Scientist: The target is a NADAR family protein, with this sequence: MTEEIRFYRAVGPYGFLSNLYRQPLFFEGRFFRSAEDAYQYGKPRKTEVADWLVAAPSPHLCAAAAHALFAFDVRPDWNQIKLERMRQVLRAKFTQHRELKLSLLQTGDARLIEESATDAFWGIGKTRKGKNMLGVLLMEIRQELREEKDGR

The starting minibinder is: SARERARRAARELKALRRRMTEASFLEFYDEASRILREGFGEDDEDVDVLEVLDEEGLDDVEPYRR

Predicted structure:
Amino acid sequence: MTEEIRFYRAVGPYGFLSNLYRQPLFFEGRFFRSAEDAYQYGKPRKTEVADWLVAAPSPHLCAAAAHALFAFDVRPDWNQIKLERMRQVLRAKFTQHRELKLSLLQTGDARLIEESATDAFWGIGKTRKGKNMLGVLLMEIRQELREEKDGR
Amino acid sequence: SARERARRAARELKALRRRMTEASFLEFYDEASRILREGFGEDDEDVDVLEVLDEEGLDDVEPYRR
Repeated sequence: MTEEIRFYRAVGPYGFLSNLYRQPLFFEGRFFRSAEDAYQYGKPRKTEVADWLVAAPSPHLCAAAAHALFAFDVRPDWNQIKLERMRQVLRAKFTQHRELKLSLLQTGDARLIEESATDAFWGIGKTRKGKNMLGVLLMEIRQELREEKDGR
Repeated sequence: SARERARRAARELKALRRRMTEASFLEFYDEASRILREGFGEDDEDVDVLEVLDEEGLDDVEPYRR
């Protein structure tokens, strides 16, 4: 049986896998309080709207604010670039913080699964058949970090 | 309760989005900020905000959810 680690909330032993986990990171020339803020900051067409998102009192309210954006406020190429943006944000998160890097490596070869009932792209969604792209990216970064440690 | 406040906030936000246009977006974001702060609070320990927004149908009109 393949070992699985299911995560969603930013608490508990695997809360560090959540984008909502409060760990400041440096990305695109500034600090963000979480991976969620860093990710969402690139979604709006206008800097004014992006600043509004990260001015939310917490990462989960930043996510809620981003959820409320109109289509005309979202950059027209968002769907083409969002996967790579998330990858770069997560790479920053797990390379800038040794304790998070070690925690990610300690998940071994387990499948990492975002157990979101609402998101079938980043998580497995309500039907549990979603793409789990957040989990996929985390596992890819885990492998990259493992190869770096092996003398690359 | 915290969950009932969150449901009311989600409904308010949905109604606000339905009324707004590109030309009035600054008024939208000011009112949306109030709704988010008053309805969901700063911590998510009691309520999963994204779950509540989904339950109340906010996702039905947004193709770029996350």

Colleague: All structures and binding effects here are model predictions, so experiments might show something different.

Scientist: In the first round, the binder takes F to T at position 40 and E to W at position 62. Should it bind worse than the starting design?

Colleague: Yes, it is predicted to bind worse. Both positions lie in loops, where F40 packs against target L61 and E62 grazes target H67 and L69. The variant has no reliable pose, so either the lost ring or the added bulk could be responsible. The starting design remains the current lead.

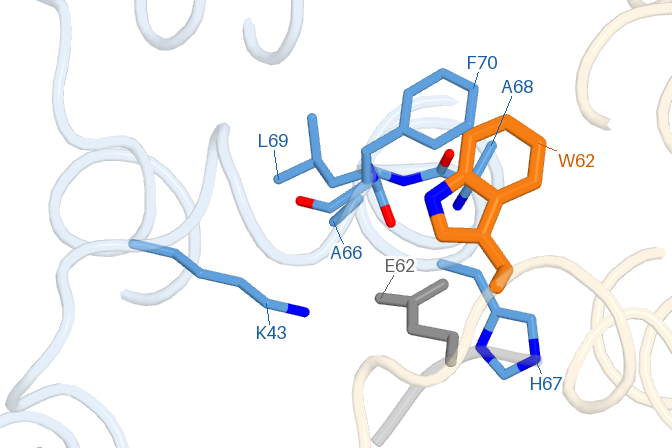
E to W at position 62, laid onto the earlier pose near target H67 and L69, with the old side chain gray, the new one orange and target residues blue. Only one of the repeated predictions is pictured each time, with dashes for its possible hydrogen bonds; the text counts only contacts that most of the models share.

Scientist: With S to D at position 24 and F to P at position 25, does the binder hold on any differently?

Colleague: Yes, its predicted hold improves, and both substitutions are kept. Loop position 24 makes no lasting contact either way. F25, at the start of helix 2, rests on target V49, whereas proline only brushes target D73. Elsewhere, binder L58 and D60 gain contacts with target H67, while binder R17 leaves target A68. Aspartate followed by proline often starts a helix well, which may help here.

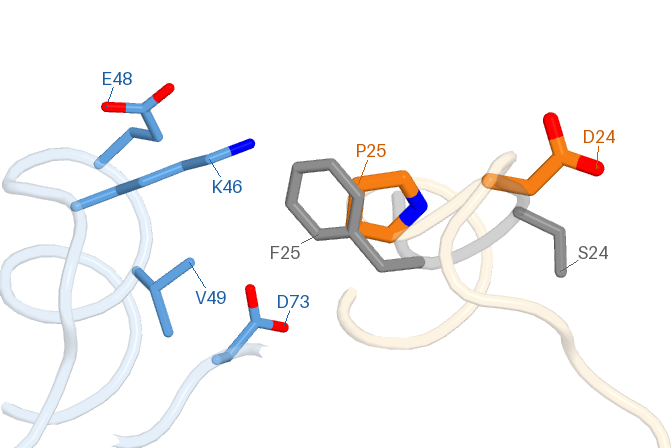
F to P at position 25 and S to D at position 24, with target V49 and D73.

Scientist: Would L to I at position 36 and D to P at position 43 disrupt binding?

Colleague: No, predicted binding looks undisturbed, and the current lead stays. In helix 2, isoleucine keeps leucine's contact with target A65 and adds W52 and L61. In the following loop, proline trades a salt bridge to target R22 for packing on target H60. Gains and losses may cancel.

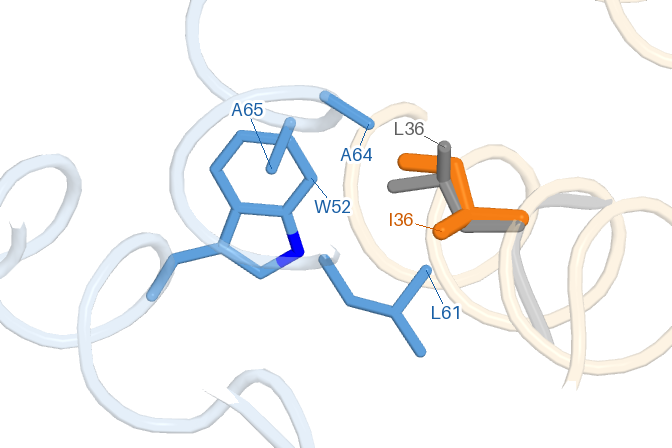
L to I at position 36, with target W52, L61, A64 and A65.

Scientist: Should F to Y at position 40, on its own, bind worse than the current lead?

Colleague: Yes, the prediction is worse, so it is dropped. Both rings lie against target L61, and the contacts don't explain the decline. Tyrosine's polar hydroxyl may be a poor fit beside that hydrophobic side chain.

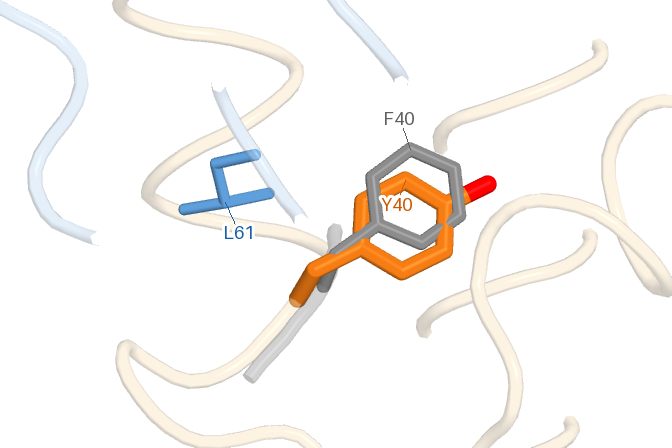
F to Y at position 40, beside target L61.

Scientist: Does F to W at position 40, with E to Y at position 51, change the hold?

Colleague: Yes, it loses hold in the model, and we keep neither. Tryptophan still meets target L61, and tyrosine in helix 3 packs on target T118, which glutamate hardly reaches. Binder L58 loses its backbone hydrogen bond to target H67. Together with the earlier rounds, this suggests position 40 prefers phenylalanine, though position 51 could share the blame.

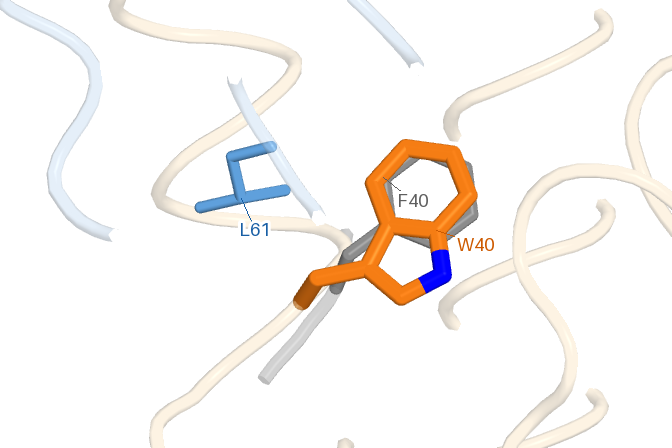
F to W at position 40, beside target L61.

Scientist: Would M to L at position 20 and L to Q at position 50 disrupt binding?

Colleague: Yes, binding is predicted to suffer, so both are discarded. Loop position 20 only skims target F70 with either residue. L50 in helix 3 packs on target A63, but glutamine merely brushes target Y8 and T118, and the pose shifts. A polar amide probably suits that methyl group less well than leucine does.

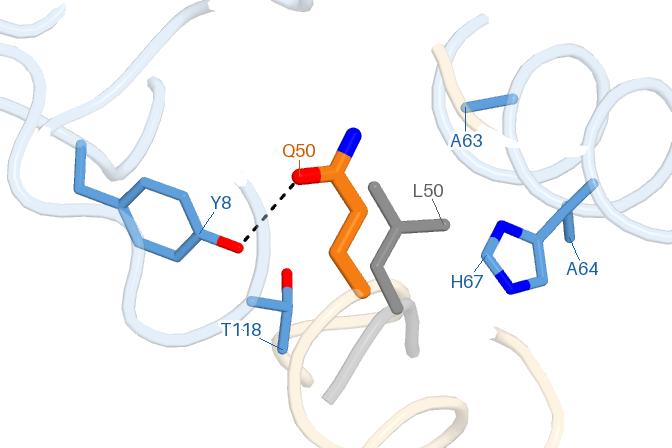
L to Q at position 50, with target Y8, A63 and T118.

Scientist: Should we expect worse binding from A to L at position 32?

Colleague: Yes, worse than the current lead in the model, so alanine stays. Either residue in helix 2 sits against target W52, but with leucine, binder L50 loses target A63, and binder L58 and D60 lose contacts with target H67. The larger side chain may crowd the tryptophan and unsettle the fit farther away.

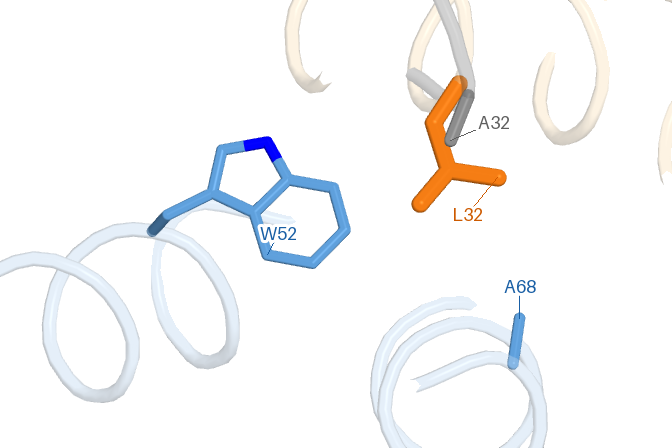
A to L at position 32, with target W52 and A68.

Scientist: If we swap in D to E at position 59 and Y to F at position 64, is the hold any different?

Colleague: Not really, the prediction is much as before, and the current lead stands. Both are in the binder's tail. Either acid at 59 just grazes target H67. Y64 packs on target F121, while phenylalanine finds no steady partner, so that contact seems dispensable here.

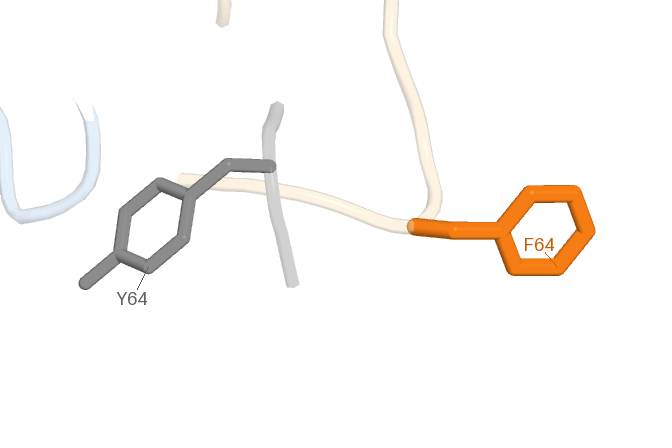
Y to F at position 64, with the old binder laid onto the new pose and no target residue near enough to draw.

Scientist: Would E to M at position 42 and L to F at position 58 disrupt binding?

Colleague: No, computed binding is about the same, and neither is adopted. Methionine preserves the loop's packing on target P57 and its hydrogen bond to target S58, which uses the backbone and needs no charged side chain. In the tail, phenylalanine keeps packing on target H67 and adds A68, but loses leucine's backbone hydrogen bond.

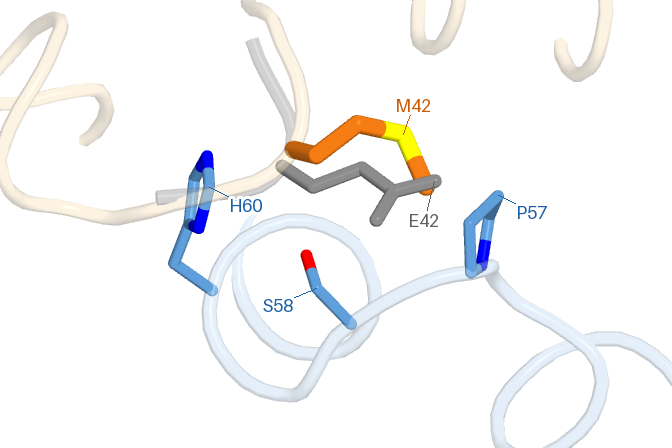
E to M at position 42, with target P57, S58 and H60.

Scientist: Should R to E at position 17 and D to T at position 59 bind worse?

Colleague: Yes, that is the prediction, and both are dropped. From helix 1, R17 donates a hydrogen bond to the backbone of target H67 and packs on target F70, while D59 hardly touches H67. No dependable pose emerges for the variant. Glutamate cannot donate to a backbone carbonyl, making it the likelier cause.

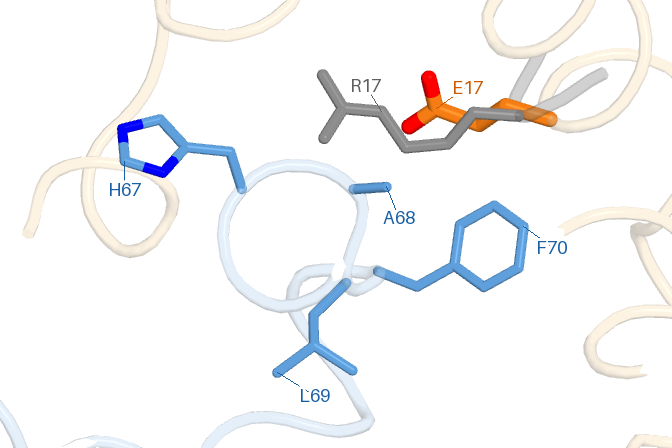
R to E at position 17, with target H67, A68, L69 and F70.

Scientist: Does the hold change with E to W at position 22 and D to Q at position 59?

Colleague: Not really, it is modelled as similar, so the current lead stays. Loop residue E22 leans on target F72, while tryptophan makes no lasting contact. Glutamine at 59 grazes target H67, as aspartate does. Both positions look peripheral.

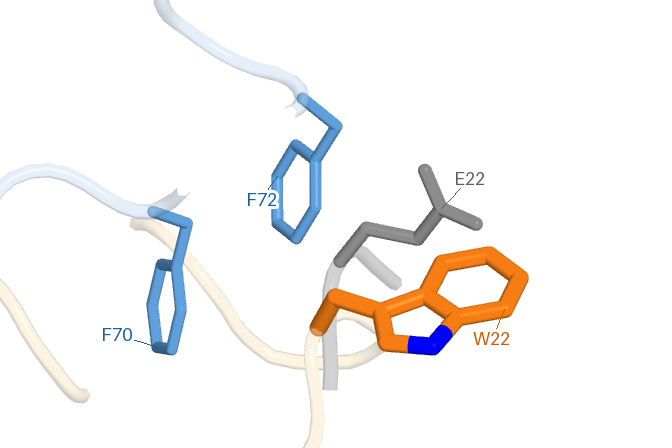
E to W at position 22, with target F70 and F72.

Scientist: Would D to E at position 46 and V to P at position 49 disrupt binding?

Colleague: No, they enhance predicted binding, and both join the current lead. Neither acid in the loop has a steady target partner. At the start of helix 3, valine only skims target A64, whereas proline packs on target H60 and A64. Its ring may both fit there and steady the first turn, although the substitutions aren't tested separately.

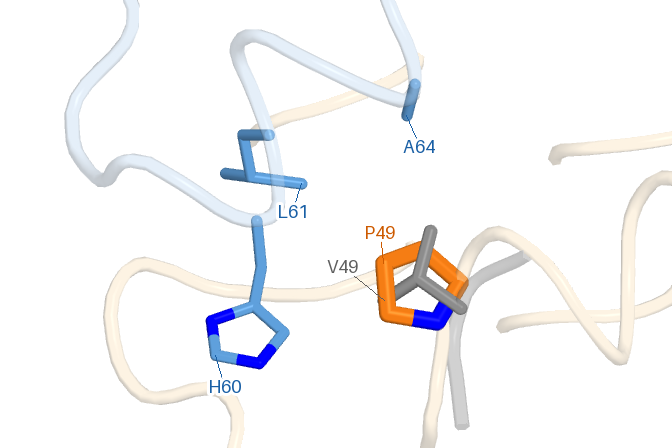
V to P at position 49, with target H60, L61 and A64.

Scientist: Should D to M at position 54 and Y to T at position 64 bind worse?

Colleague: Yes, predicted binding falls, and we keep neither. Methionine in helix 3 retains aspartate's contact with target T118 and adds H67. Y64 rests on target A120 and F121, while threonine just brushes target N79 and K82. Losing the ring may matter, but phenylalanine was tolerated without steady contact, so the cause is unclear.

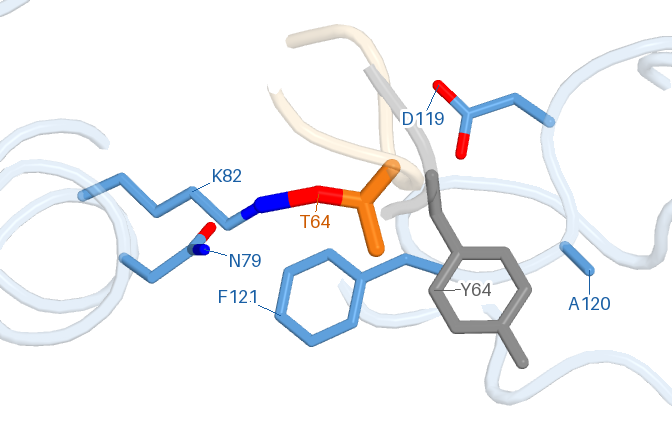
Y to T at position 64, with target N79, K82, A120 and F121.

Scientist: With R to H at position 17 and E to S at position 42, does it hold on differently?

Colleague: Yes, the modelled hold weakens, so both are rejected. Histidine still packs on target F70 but lacks arginine's hydrogen bonds to the backbone of target H67 and L69. Serine gives up glutamate's packing on target P57. Both side chains may be too short.

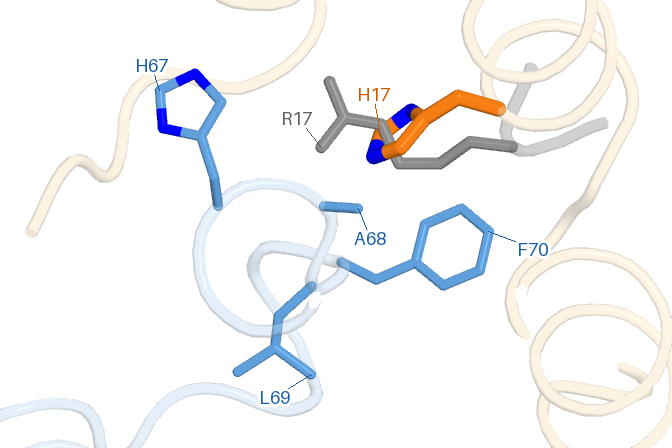
R to H at position 17, with target H67, L69 and F70.

Scientist: Would L to P at position 36 and D to G at position 54 disrupt binding?

Colleague: Yes, severely, according to the prediction, and the current lead stands. L36 packs on target A65 and D54 on target T118, but the variant cannot be placed with confidence. Proline within helix 2 removes a backbone hydrogen bond donor, and glycine tends to loosen helices, so the fold itself may suffer.

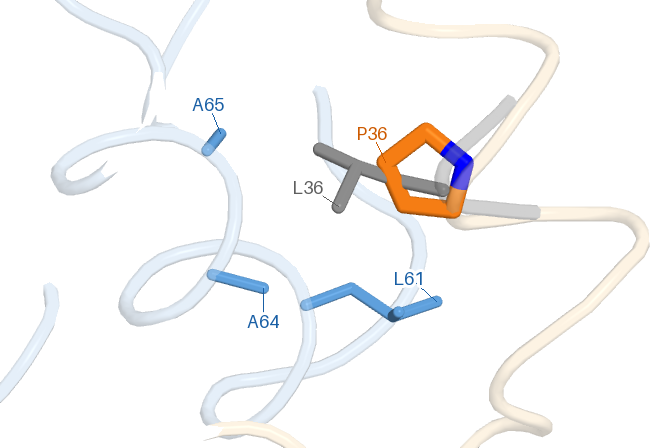
L to P at position 36, with target L61, A64 and A65.

Scientist: Should F to Q at position 28 bind worse than the current lead?

Colleague: No, it is predicted to bind far better, and it becomes the current lead. F28 in helix 2 packs on target F70, while glutamine has no steady contact. The pose shifts: binder Y29 gains a hydrogen bond to the backbone of F70, and binder R17 packs on target A68 and L69 instead of F70, losing its hydrogen bond to L69. The ring may have been obstructing a better fit against this target loop.

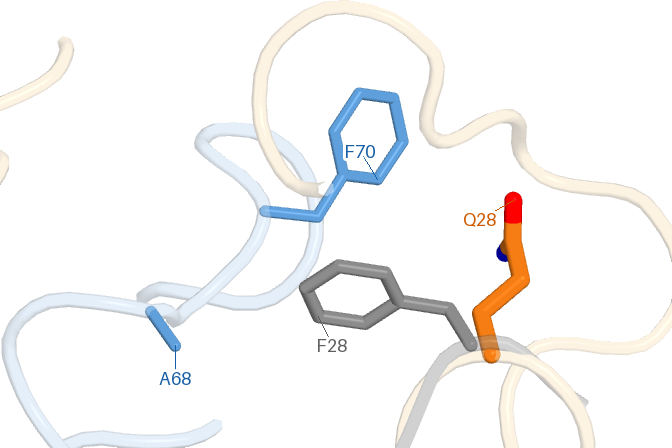
F to Q at position 28, with target A68 and F70.

Scientist: Do D to S at position 44 and E to D at position 62 alter the hold?

Colleague: Yes, it loses hold in the prediction, so neither is kept. Loop residue D44 forms a salt bridge with target R9 and a hydrogen bond with target H60, while serine engages neither. Either acid at 62 only skims target N79, so the missing carboxylate at 44 is the likelier explanation.

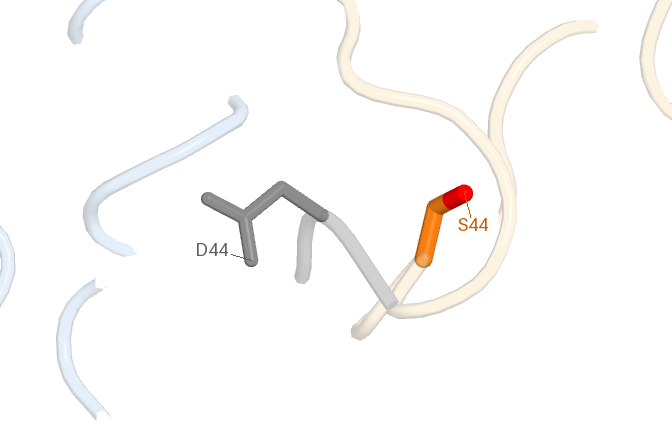
D to S at position 44, with the old binder laid onto the new pose and no target residue near enough to draw.

Scientist: Would M to A at position 20 and T to S at position 21 disrupt binding?

Colleague: No, predicted binding improves, and both are carried forward. In this loop, methionine packs on target F70, while alanine meets both F70 and F72. Position 21 goes from grazing F70 to grazing F72. Binder R17, Q28 and Y29 now also pack on F70, suggesting that smaller side chains let its ring settle in.

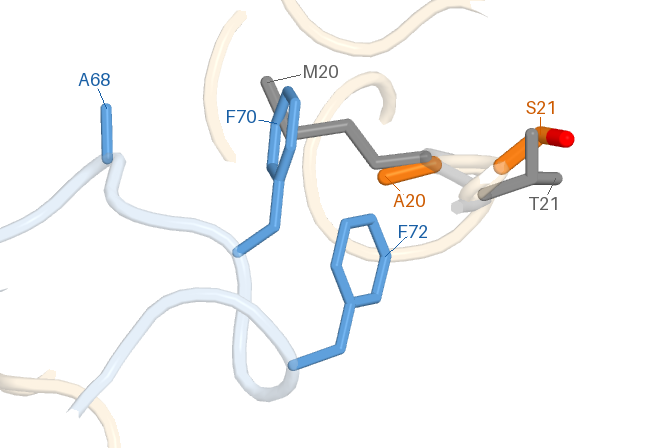
M to A at position 20 and T to S at position 21, with target F70 and F72.

Scientist: Should P to V at position 63 bind worse?

Colleague: No, it is expected to bind about the same, and proline stays. Proline in the tail touches target V74, P76 and N79, and valine keeps only V74. Binder E62 gains a hydrogen bond to N79, so the tail may compensate by rearranging.

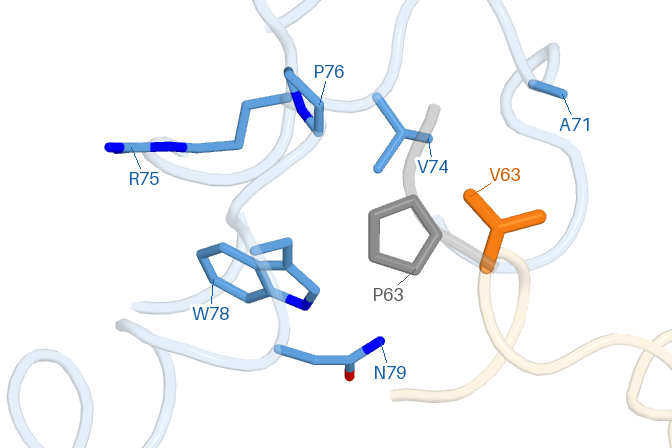
P to V at position 63, with target V74, P76 and N79.

Scientist: Which design comes out best overall?

Colleague: The current lead, with a confidently modelled interface and far better predicted binding than the start. It carries A20, S21, D24, P25, Q28, E46 and P49: SARERARRAARELKALRRRASEADPLEQYDEASRILREGFGEDDEEVDPLEVLDEEGLDDVEPYRR

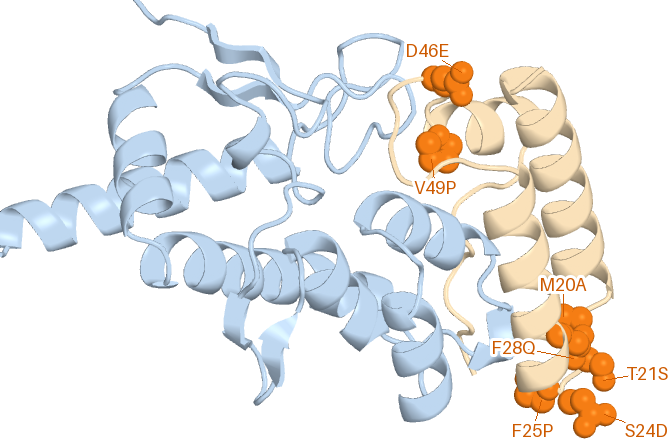
The final complex, with the target pale blue, the binder pale orange and side chains that differ from the start as orange spheres.

Scientist: What does this target want from a binder?

Colleague: The predictions favor hydrophobic packing along the target's surface from W52 to A65: small A32 against W52, leucine or isoleucine at 36, phenylalanine at 40 against L61, and L50 against A63. Binder Y29 and S33 also hydrogen bond with W52, though neither is varied.

They favor room around target F70, with glutamine rather than phenylalanine at binder position 28 and small residues at 20 and 21. The main polar anchors appear to be binder R17, reaching the backbone of target H67, and binder D44, meeting target R9 and H60. Binder positions 22, 59 and 63 look tolerant.

Proline appears in improved designs where a helix begins, at 25 and 49. The predictions argue against helix-breaking residues farther in, extra bulk at 32, replacing F40, and shortening R17 or removing the charge of D44, though several of these lessons rest on paired substitutions.